The target is a DUF4426 domain-containing protein from Gammaproteobacteria.

Target sequence: MRVALSILLSLCLLGTAQAEQKQRFGNYDVHYSIVNTTFLKPDVAKAYGITRGDDRFILNISVRELQADGSDVARKSEVSGTVFNLIHRKSLDFQEIDERDAIYYIAQFTADNKEMLDFTLSIKPDSSARSYKLQFNKKLYTGK

Starting nanobody (VHH), numbered sequentially like the target: EVQLVESGGGLVQAGGSLRLSCVASGITLSNFYGAWYRQPPGNERDWVATIFLTLPIYADSVKGRFTVSRDNAKNTLYLQMNSLEPEDTATYYCWDLANEIWGQGTLVTVSS

Predicted complex (target, then binder):
Amino acid sequence: MRVALSILLSLCLLGTAQAEQKQRFGNYDVHYSIVNTTFLKPDVAKAYGITRGDDRFILNISVRELQADGSDVARKSEVSGTVFNLIHRKSLDFQEIDERDAIYYIAQFTADNKEMLDFTLSIKPDSSARSYKLQFNKKLYTGK
Amino acid sequence: EVQLVESGGGLVQAGGSLRLSCVASGITLSNFYGAWYRQPPGNERDWVATIFLTLPIYADSVKGRFTVSRDNAKNTLYLQMNSLEPEDTATYYCWDLANEIWGQGTLVTVSS
């Protein structure tokens, strides 16, 4: 009984490691993160066409292909998806930011304080014949 | 285990240079937002520099002297500090927004 409890606690800790904001699909790591736009300096937001606001957020997607030597490389991808707030499902408009060694897909969205949002994304790396489905949820907090 | 580890601090004379590194393990250092902060002795933690995607931003006190950069392949954030002044003496921390974690810090001492 004590051994079983220790194993369960260890497995729970391993499960929390998956909260590293990435998910692996075949040879690809898809990284995702959300930032409240009020965290951005005004000139940064302007440079990327981002509207700052307490209820405004950015979803960032980055697709990396794993290499045999343990490194990875950025891959252009077709990225699309929706956000669902238990009432409405809205499409996300992604813009690509290609900086040679890094490729980002960012979409702006809104959320109320403490709102739980469900994201469903389709990601097709240009080097892949198939699309991958990335699903996750996130509770958002406004910058007030 | 998720960690940020800063290195590259030390004792340097005024006018000197240091390069700080912040290596992430157990996470991808944010592709999105990396930042450096510093805490001077007996003072609060102050923002130093941010790199958002590819755009670097600096506090006025370090602009033109410090350069922030990121190597996504090495999961490392850098701070190049040139023309160091005694007022730059502090413990320097990197910070990752996505996981809301701090490193343990690296001490920089600039002697006059």
């Amino acid at each position: 009984m004590r051994v079983a409890l220790s194993i369960l606690l260890s497995l729970c800790l391993l499960g929390t490691a998956q909260a590293e904001q990435k998910q692996r699909f075949g040879n690809y790591d898809v990284h995702y993160s959300i930032v409240n736009t009020t965290f951005l300096k005004p000139d940064v937001a302007k440079a990327y066409g981002i509207t700052r606001g307490d209820d405004r957020f950015i979803l960032n997607i980055s697709v990396r292909e794993l290499q045999a030597d343990g490194s990875d490389v950025a891959r252009k991808s077709e990225v699309s998806g929706t956000v669902f707030n238990l009432i409405h499902r809205k499409s996300l408009d992604f813009q690509e930011i290609d900086e040679r060694d890094a490729i980002y897909y960012i979409a702006q969205f809104t959320a109320d304080n403490k709102e739980m949002l469900d994201f469903t994304l389709s990601i097709k790396p240009d080097s892949s014949a198939r699309s991958y489905k990335l699903q996750f949820n996130k509770k958002l907090y406004t910058g007030k | 285990e998720v960690q940020l580890v800063e290195s590259g601090g030390g004792l340097v004379q005024a006018g000197g240079s240091l390069r700080l590194s912040c290596v992430a393990s157990g996470i991808t250092l944010s592709n999105f937002y990396g930042a450096w902060y510093r805490q001077p002795p007996g003072n609060e933690r102050d923002w130093v520099a941010t790199i958002f995607l590819t755009l670097p931003i600096y506090a006025d006190s370090v602009k033109g002297r410090f350069t922030v950069s990121r190597d996504n392949a090495k999961n490392t954030l850098y701070l190049q500090m040139n023309s160091l002044e005694p007022e730059d003496t502090a413990t320097y921390y990197c910070w990752d927004l996505a996981n809301e974690i701090w490193g343990q810090g690296t001490l920089v001492t600039v002697s006059s």

All structures and binding effects described here are computed predictions, and none is a measurement.

Relative to the starting design, L97P in CDR3 makes the predicted interaction with the target much stronger. With Leu97 the nanobody has no reliably modelled position on the target, whereas with Pro97 it settles into one, and the proline ring rests against target Val35 and Phe39. Proline offers a compact nonpolar surface and restricts the backbone, so it may both suit this hydrophobic patch and hold CDR3 in a useful shape. The L97P mutant becomes the baseline.

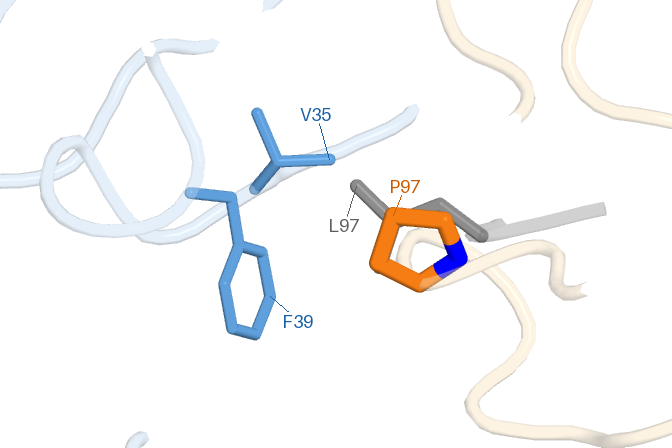
L97P is shown with target Val35 and Phe39, with the old side chain in gray, the new one in orange and target residues in blue. Dashes in these pictures mark polar contacts in a single prediction; the discussion ignores those that don't recur across predictions.

The sequence containing A98L, at the next CDR3 position, is predicted to bind the target far more loosely. Ala98 makes only light contact with target Gln21, Ser33, Ile34, Val35 and Lys138, and the Leu98 mutant cannot be placed with confidence. Those light contacts might suggest a gap to fill, but the result implies that there is too little room for leucine. Ala98 stays.

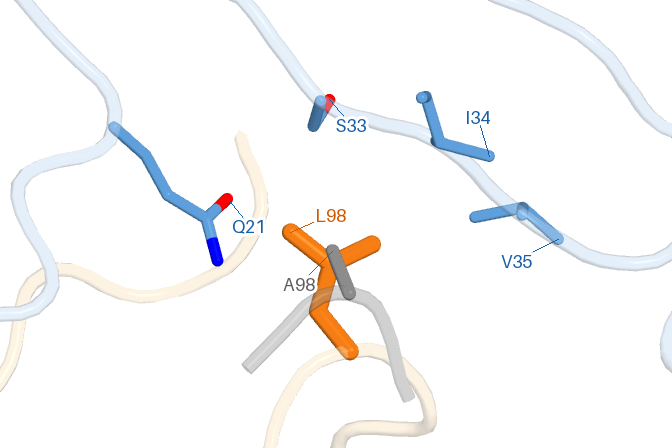
A98L is shown beside target Gln21, Ser33, Ile34 and Val35.

In silico, the affinity of the CDR2 mutant L53A declines relative to the baseline. Leu53 lies against a hydrophobic group of target residues, Tyr48, Ile97, Tyr104 and Ile106, of which alanine reaches only Tyr104. CDR1 contacts also rearrange: binder Asn31 loses its hydrogen bond to target Ser62 and meets His31, while binder Phe32 exchanges target Val35 for Ile106. The loss of nonpolar coverage at position 53 is the likely cost, and leucine is retained.

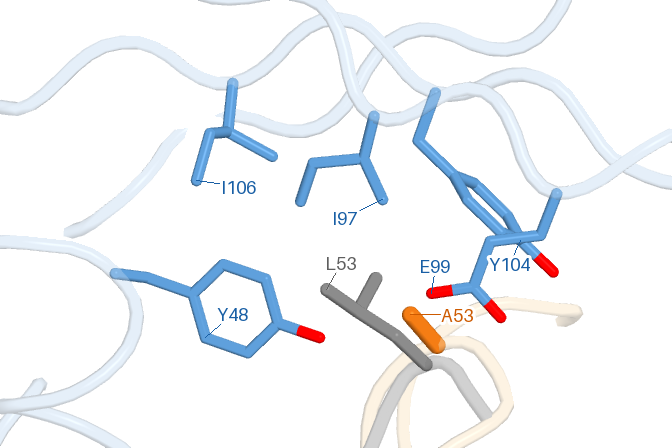
L53A is shown with target Tyr48, Ile97, Glu99, Tyr104 and Ile106.

The Y33D replacement in CDR1 is expected to leave the binder much less able to bind the target. Binder Tyr33 both hydrogen-bonds to the backbone of target Phe39 and packs against Phe39 and Leu40. With aspartate, no dependable complex emerges. A short, charged side chain probably can neither reach the same backbone partner nor replace the ring against these hydrophobic residues. The baseline keeps Tyr33.

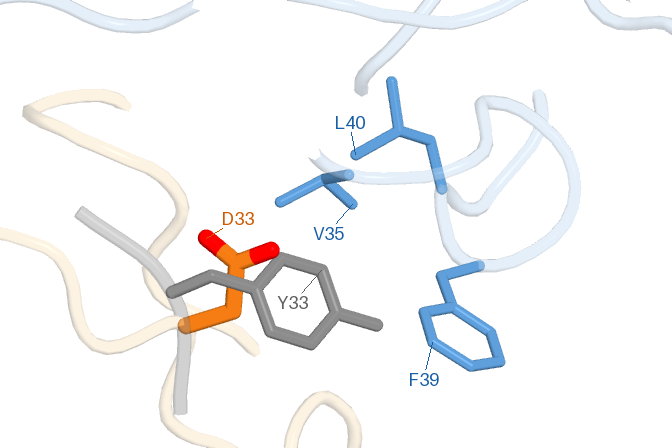
Y33D is shown near target Val35, Phe39 and Leu40.

Compared with the baseline, P97I makes the modelled interaction much weaker. The contact of Pro97 with target Val35 and Phe39 gives way to an uncertain placement of the whole nanobody, as with the original leucine. Isoleucine is amply hydrophobic, so nonpolar character alone does not appear sufficient. The small size of proline, its backbone constraint, or both seem to matter, and it is kept.

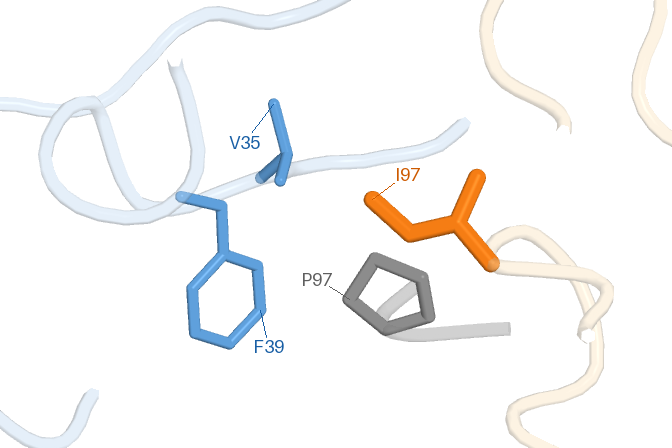
P97I is shown with target Val35 and Phe39.

The sequence containing A98I binds the target more loosely in the predictions. Unlike the leucine mutant, it retains a defined position, and Ile98 packs on target Ser33 and Val35 where alanine only grazes them. Elsewhere, however, the hydrogen bonds from binder Asn31 to target Ser62 and from binder Asn99 to target Gln21 disappear, as does the contact of binder Ile57 with target Lys41. The extra bulk seems to gain local packing by displacing other parts of the interface, so Ala98 remains.

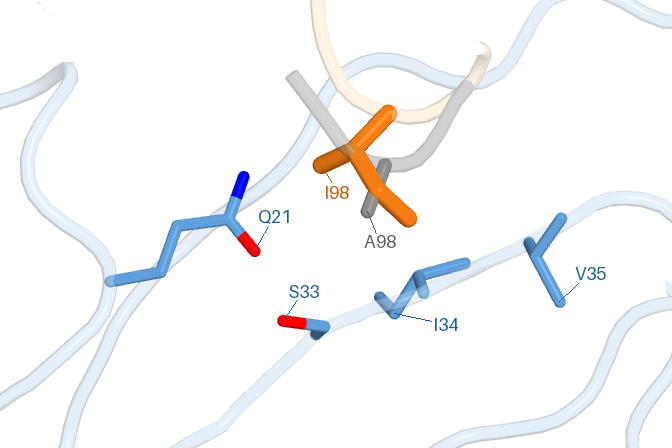
A98I is shown alongside target Gln21, Ser33, Ile34 and Val35.

The computed affinity of the P97Q mutant falls far below that of the baseline. Where Pro97 sits on target Val35 and Phe39, glutamine yields no convincing bound arrangement. It is longer, more flexible and polar, and so plausibly supplies neither the compact nonpolar surface nor the loop constraint. The replacement is discarded.

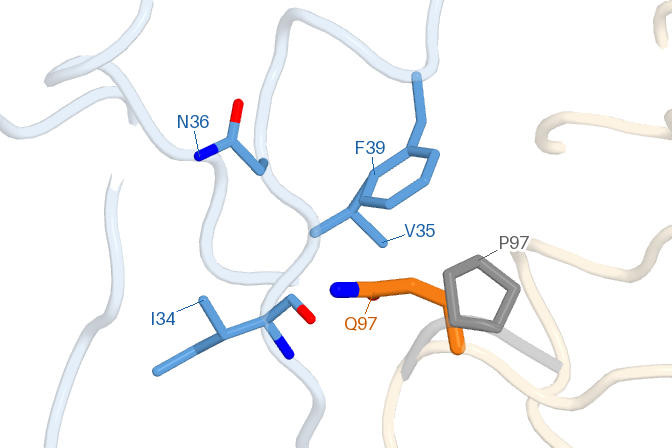
P97Q is shown with target Ile34, Val35, Asn36 and Phe39.

T28K, in CDR1, is predicted to leave the binder less able to bind the target. Thr28 only brushes target Gln21 and His31. The longer lysine reaches target Lys22 and packs against it, bringing like charges close together, and binder Ile57 loses its contact with target Lys41. Electrostatic repulsion is a reasonable explanation for the decline, even at a position that otherwise makes little contact. Thr28 is retained.

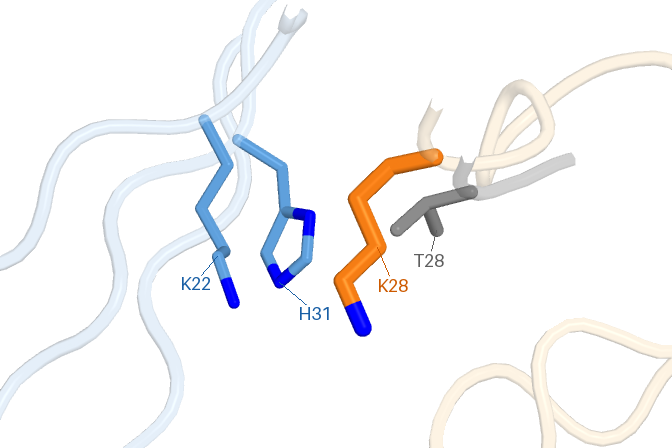
T28K is shown next to target Lys22 and His31.

Relative to the baseline, L53K makes the predicted interaction much weaker. Leu53 covers target Tyr48, Ile97, Tyr104 and Ile106, while the lysine mutant has no well-defined binding position. Placing a charged amine among these residues probably carries a desolvation cost that the nearby target Glu99 does not repay. Leu53 stays.

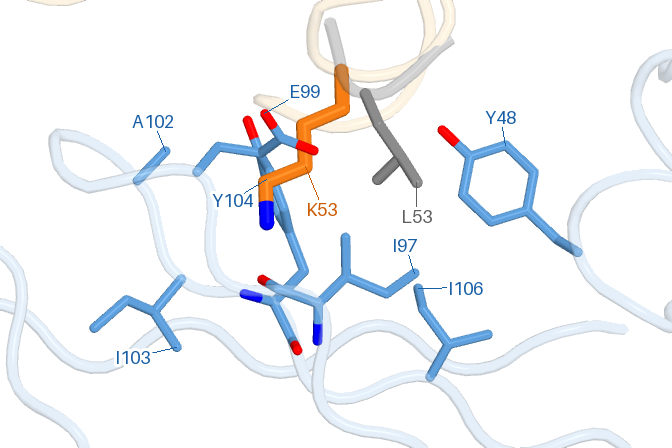
L53K, laid onto the earlier design's pose, is shown with target residues including Tyr48, Ile97, Glu99, Tyr104 and Ile106.

The sequence containing L53S is also modelled as binding far more loosely. The leucine contacts with the same hydrophobic group are removed, and the nanobody again lacks a reliable placement. Serine is close to alanine in size but fares worse, which suggests that polarity adds a penalty to that of shortening the side chain. The baseline is unchanged.

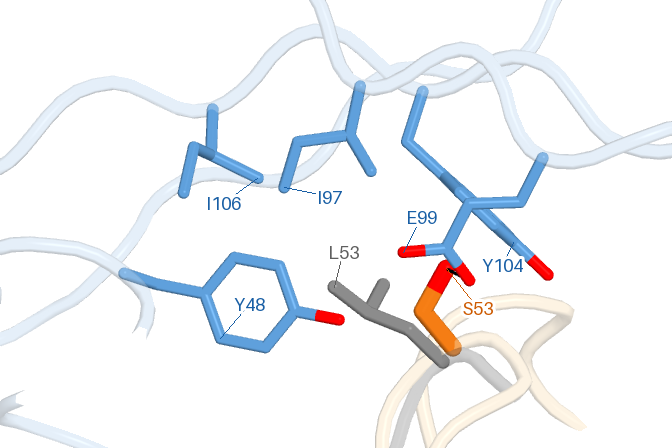
L53S is shown facing target Tyr48, Ile97, Glu99, Tyr104 and Ile106.

In silico, the affinity of the F52I mutant drops sharply from the baseline. Phe52 in CDR2 packs against target Leu40, Val44, Tyr48 and Ile58, and with isoleucine the complex is no longer predicted with confidence. Both side chains are hydrophobic, so the difference probably lies in shape: a broad aromatic ring can span these residues in a way that a shorter, branched chain cannot. Phe52 is kept.

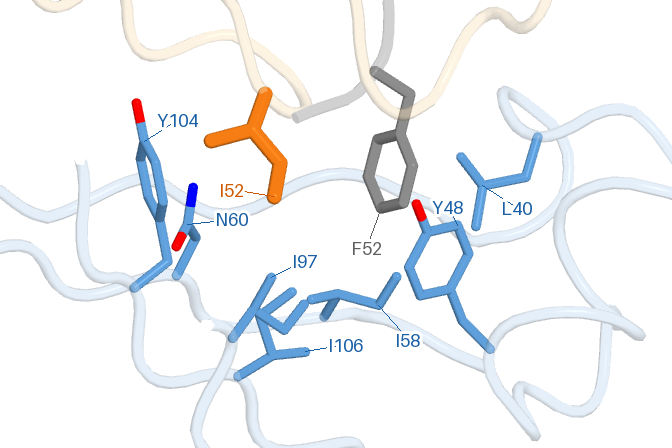
F52I is shown with target residues including Leu40, Tyr48, Ile58 and Ile106.

The I57S replacement in CDR2 is expected to leave the binder better able to bind the target. Ile57 packs on target Lys41 and Val44, whereas serine makes only glancing contact with Lys41, Asp43 and Val44. At the same time, binder Leu55 gains a contact with target Tyr48. A small polar residue may suit this partly charged edge and let CDR2 settle closer to the target helix, so the benefit could be indirect. The mutant, now L97P+I57S, becomes the baseline.

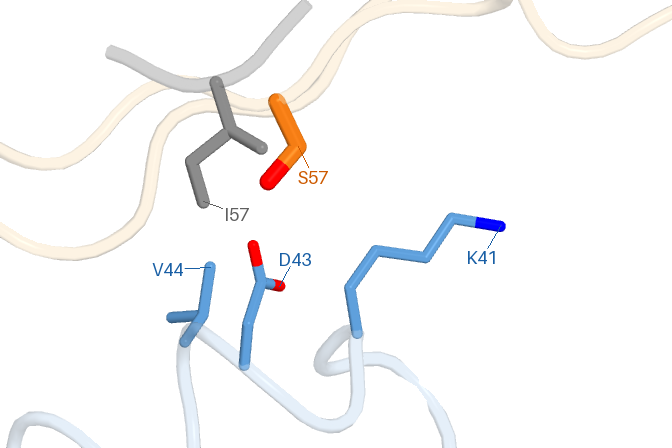
I57S is shown beside target Lys41, Asp43 and Val44.

Against this baseline, L53F makes the computed interaction weaker. Leu53 here contacts target Tyr48, Ile97 and Tyr104, and phenylalanine keeps these and adds Ile106. Binder Asn31 also gains contact with target Tyr104, but binder Phe32 loses its packing on that tyrosine and framework Arg70 loses its hydrogen bond to it. The backbone hydrogen bond from binder Ala98 to target Gln21 goes as well. The larger ring appears to disturb its neighbors more than it adds locally, and Leu53 remains.

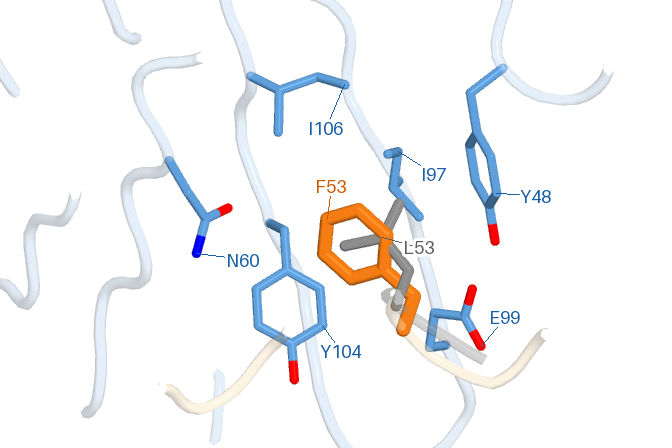
L53F is shown with target Tyr48, Asn60, Ile97, Glu99, Tyr104 and Ile106.

The sequence containing P97V is predicted to bind more loosely. In this baseline Pro97 packs on target Phe39, and valine touches both Phe39 and Val35, so the contacts do not explain the decline. Valine is close to proline in size and preserves a defined complex, which the larger residues did not in the earlier backgrounds. Its shortfall may reflect the missing backbone constraint. Pro97 is retained.

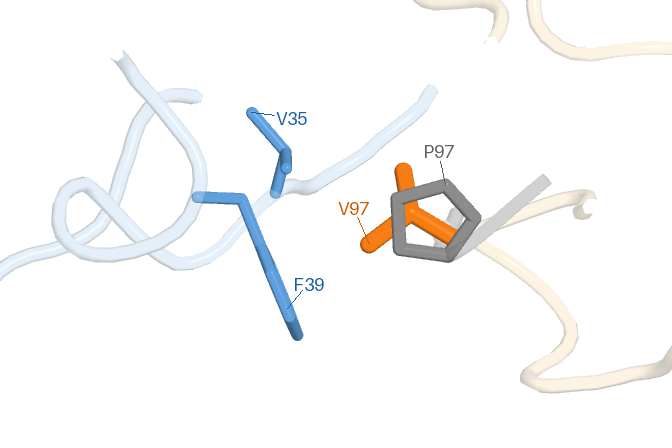
P97V is shown against target Val35 and Phe39.

The modelled affinity of the CDR3 mutant W95F declines relative to the baseline. Trp95 only skims target Phe39, and phenylalanine packs on it more fully, but the backbone hydrogen bond from binder Ala98 to target Gln21 is lost. Tryptophan may help support the CDR3 conformation that presents this backbone to the target. The baseline keeps Trp95.

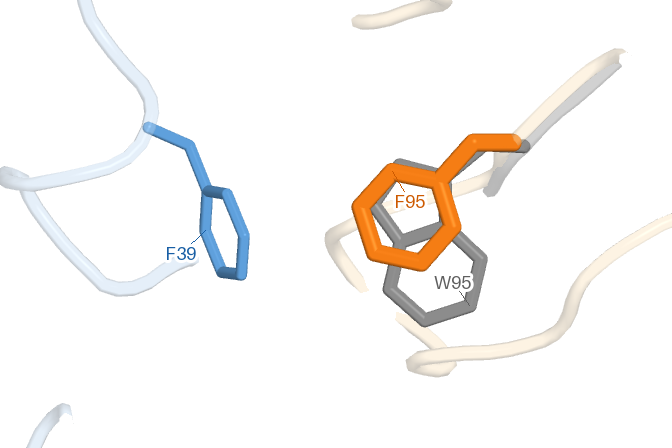
W95F is shown with target Phe39.

F32M, in CDR1, is predicted to leave the binder better able to bind the target. Phe32 lies on target Ser33, Val35, Asn60 and Tyr104. Methionine keeps the contacts with Ser33, Val35 and Asn60, gives up Tyr104, and reaches Ile34 and Ile58. Its flexible, unbranched chain probably follows the surface of these strands more closely than a rigid ring does. The replacement is carried forward, making L97P+I57S+F32M the baseline.

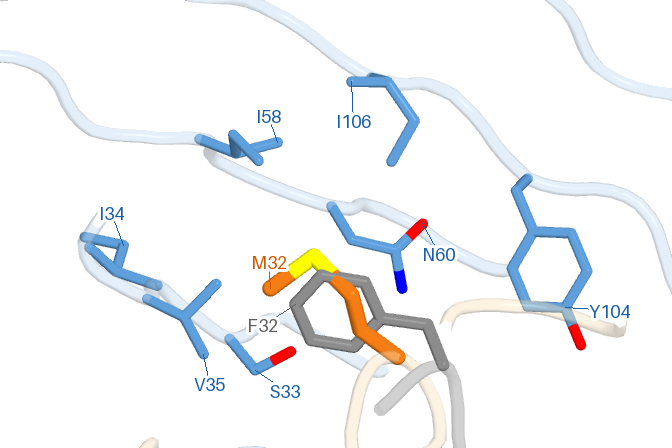
F32M is shown with target Ser33, Ile34, Val35, Ile58, Asn60, Tyr104 and Ile106.

In the Met32 background, L53F again makes the predicted interaction weaker. Phenylalanine retains the leucine contacts with target Tyr48, Ile97, Tyr104 and Ile106 and adds Asn60, but binder Asn31 loses its hydrogen bond to target Ser62. In both backgrounds, then, wider contact at position 53 comes with lost hydrogen bonding elsewhere, suggesting that the ring is too bulky for the site. Leu53 stays.

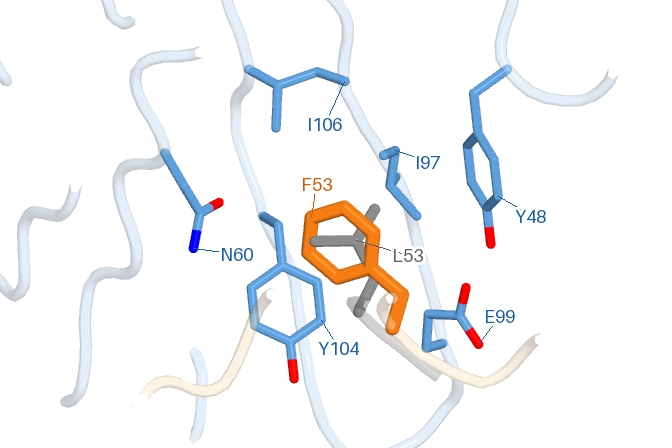
L53F in the Met32 background is shown with target Tyr48, Asn60, Ile97, Glu99, Tyr104 and Ile106.

The best design overall is L97P+I57S+F32M. It is predicted to bind far better than the starting nanobody, although confidence in its modelled interface is only moderate.

Final sequence: EVQLVESGGGLVQAGGSLRLSCVASGITLSNMYGAWYRQPPGNERDWVATIFLTLPSYADSVKGRFTVSRDNAKNTLYLQMNSLEPEDTATYYCWDPANEIWGQGTLVTVSS

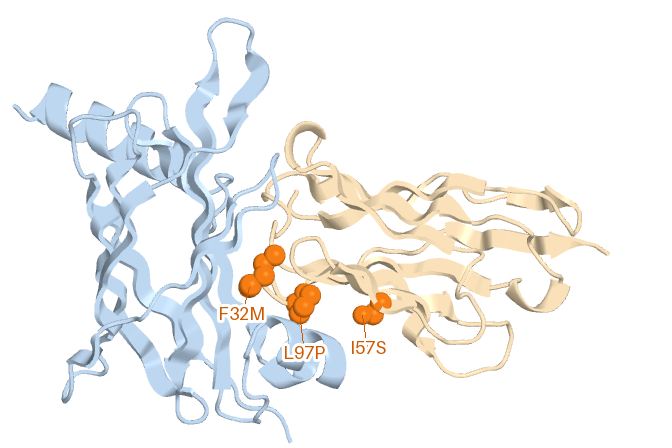
The whole final complex is shown with the target in pale blue, the binder in pale orange and the side chains that differ from the start as orange spheres.

For this target, the predictions favor closely fitted nonpolar side chains over a hydrophobic surface formed by strands and helices. In CDR2, they favor aromatic Phe52 against target Leu40, Val44, Tyr48, Ile50 and Ile58, and medium-sized Leu53 against target Tyr48, Ile97, Tyr104 and Ile106. A small polar Ser57 suits the edge near target Lys41 and Asp43. In CDR1, flexible Met32 fits the strands around target Val35 and Ile58, and Tyr33 supplies both a ring and a backbone hydrogen bond at target Phe39. In CDR3, Trp95 and rigid Pro97 meet that same phenylalanine, with a small Ala98 beside them.

The models also favor preserving the surrounding hydrogen bonds: binder Asn31 to target Asn60 and Ser62, binder Arg70 to target Tyr104, and binder Asn99 and the Ala98 backbone to target Gln21. Binder Trp47, Thr54 and Leu55 add packing, but their side chains, like those of Asn31, Arg70 and Asn99, are untested by replacement. The predictions argue against charged or small polar residues on the hydrophobic patches, positive charge near target Lys22, loss of the proline at binder position 97, and extra bulk at binder positions 53 and 98, where added local contact comes at the expense of interactions elsewhere.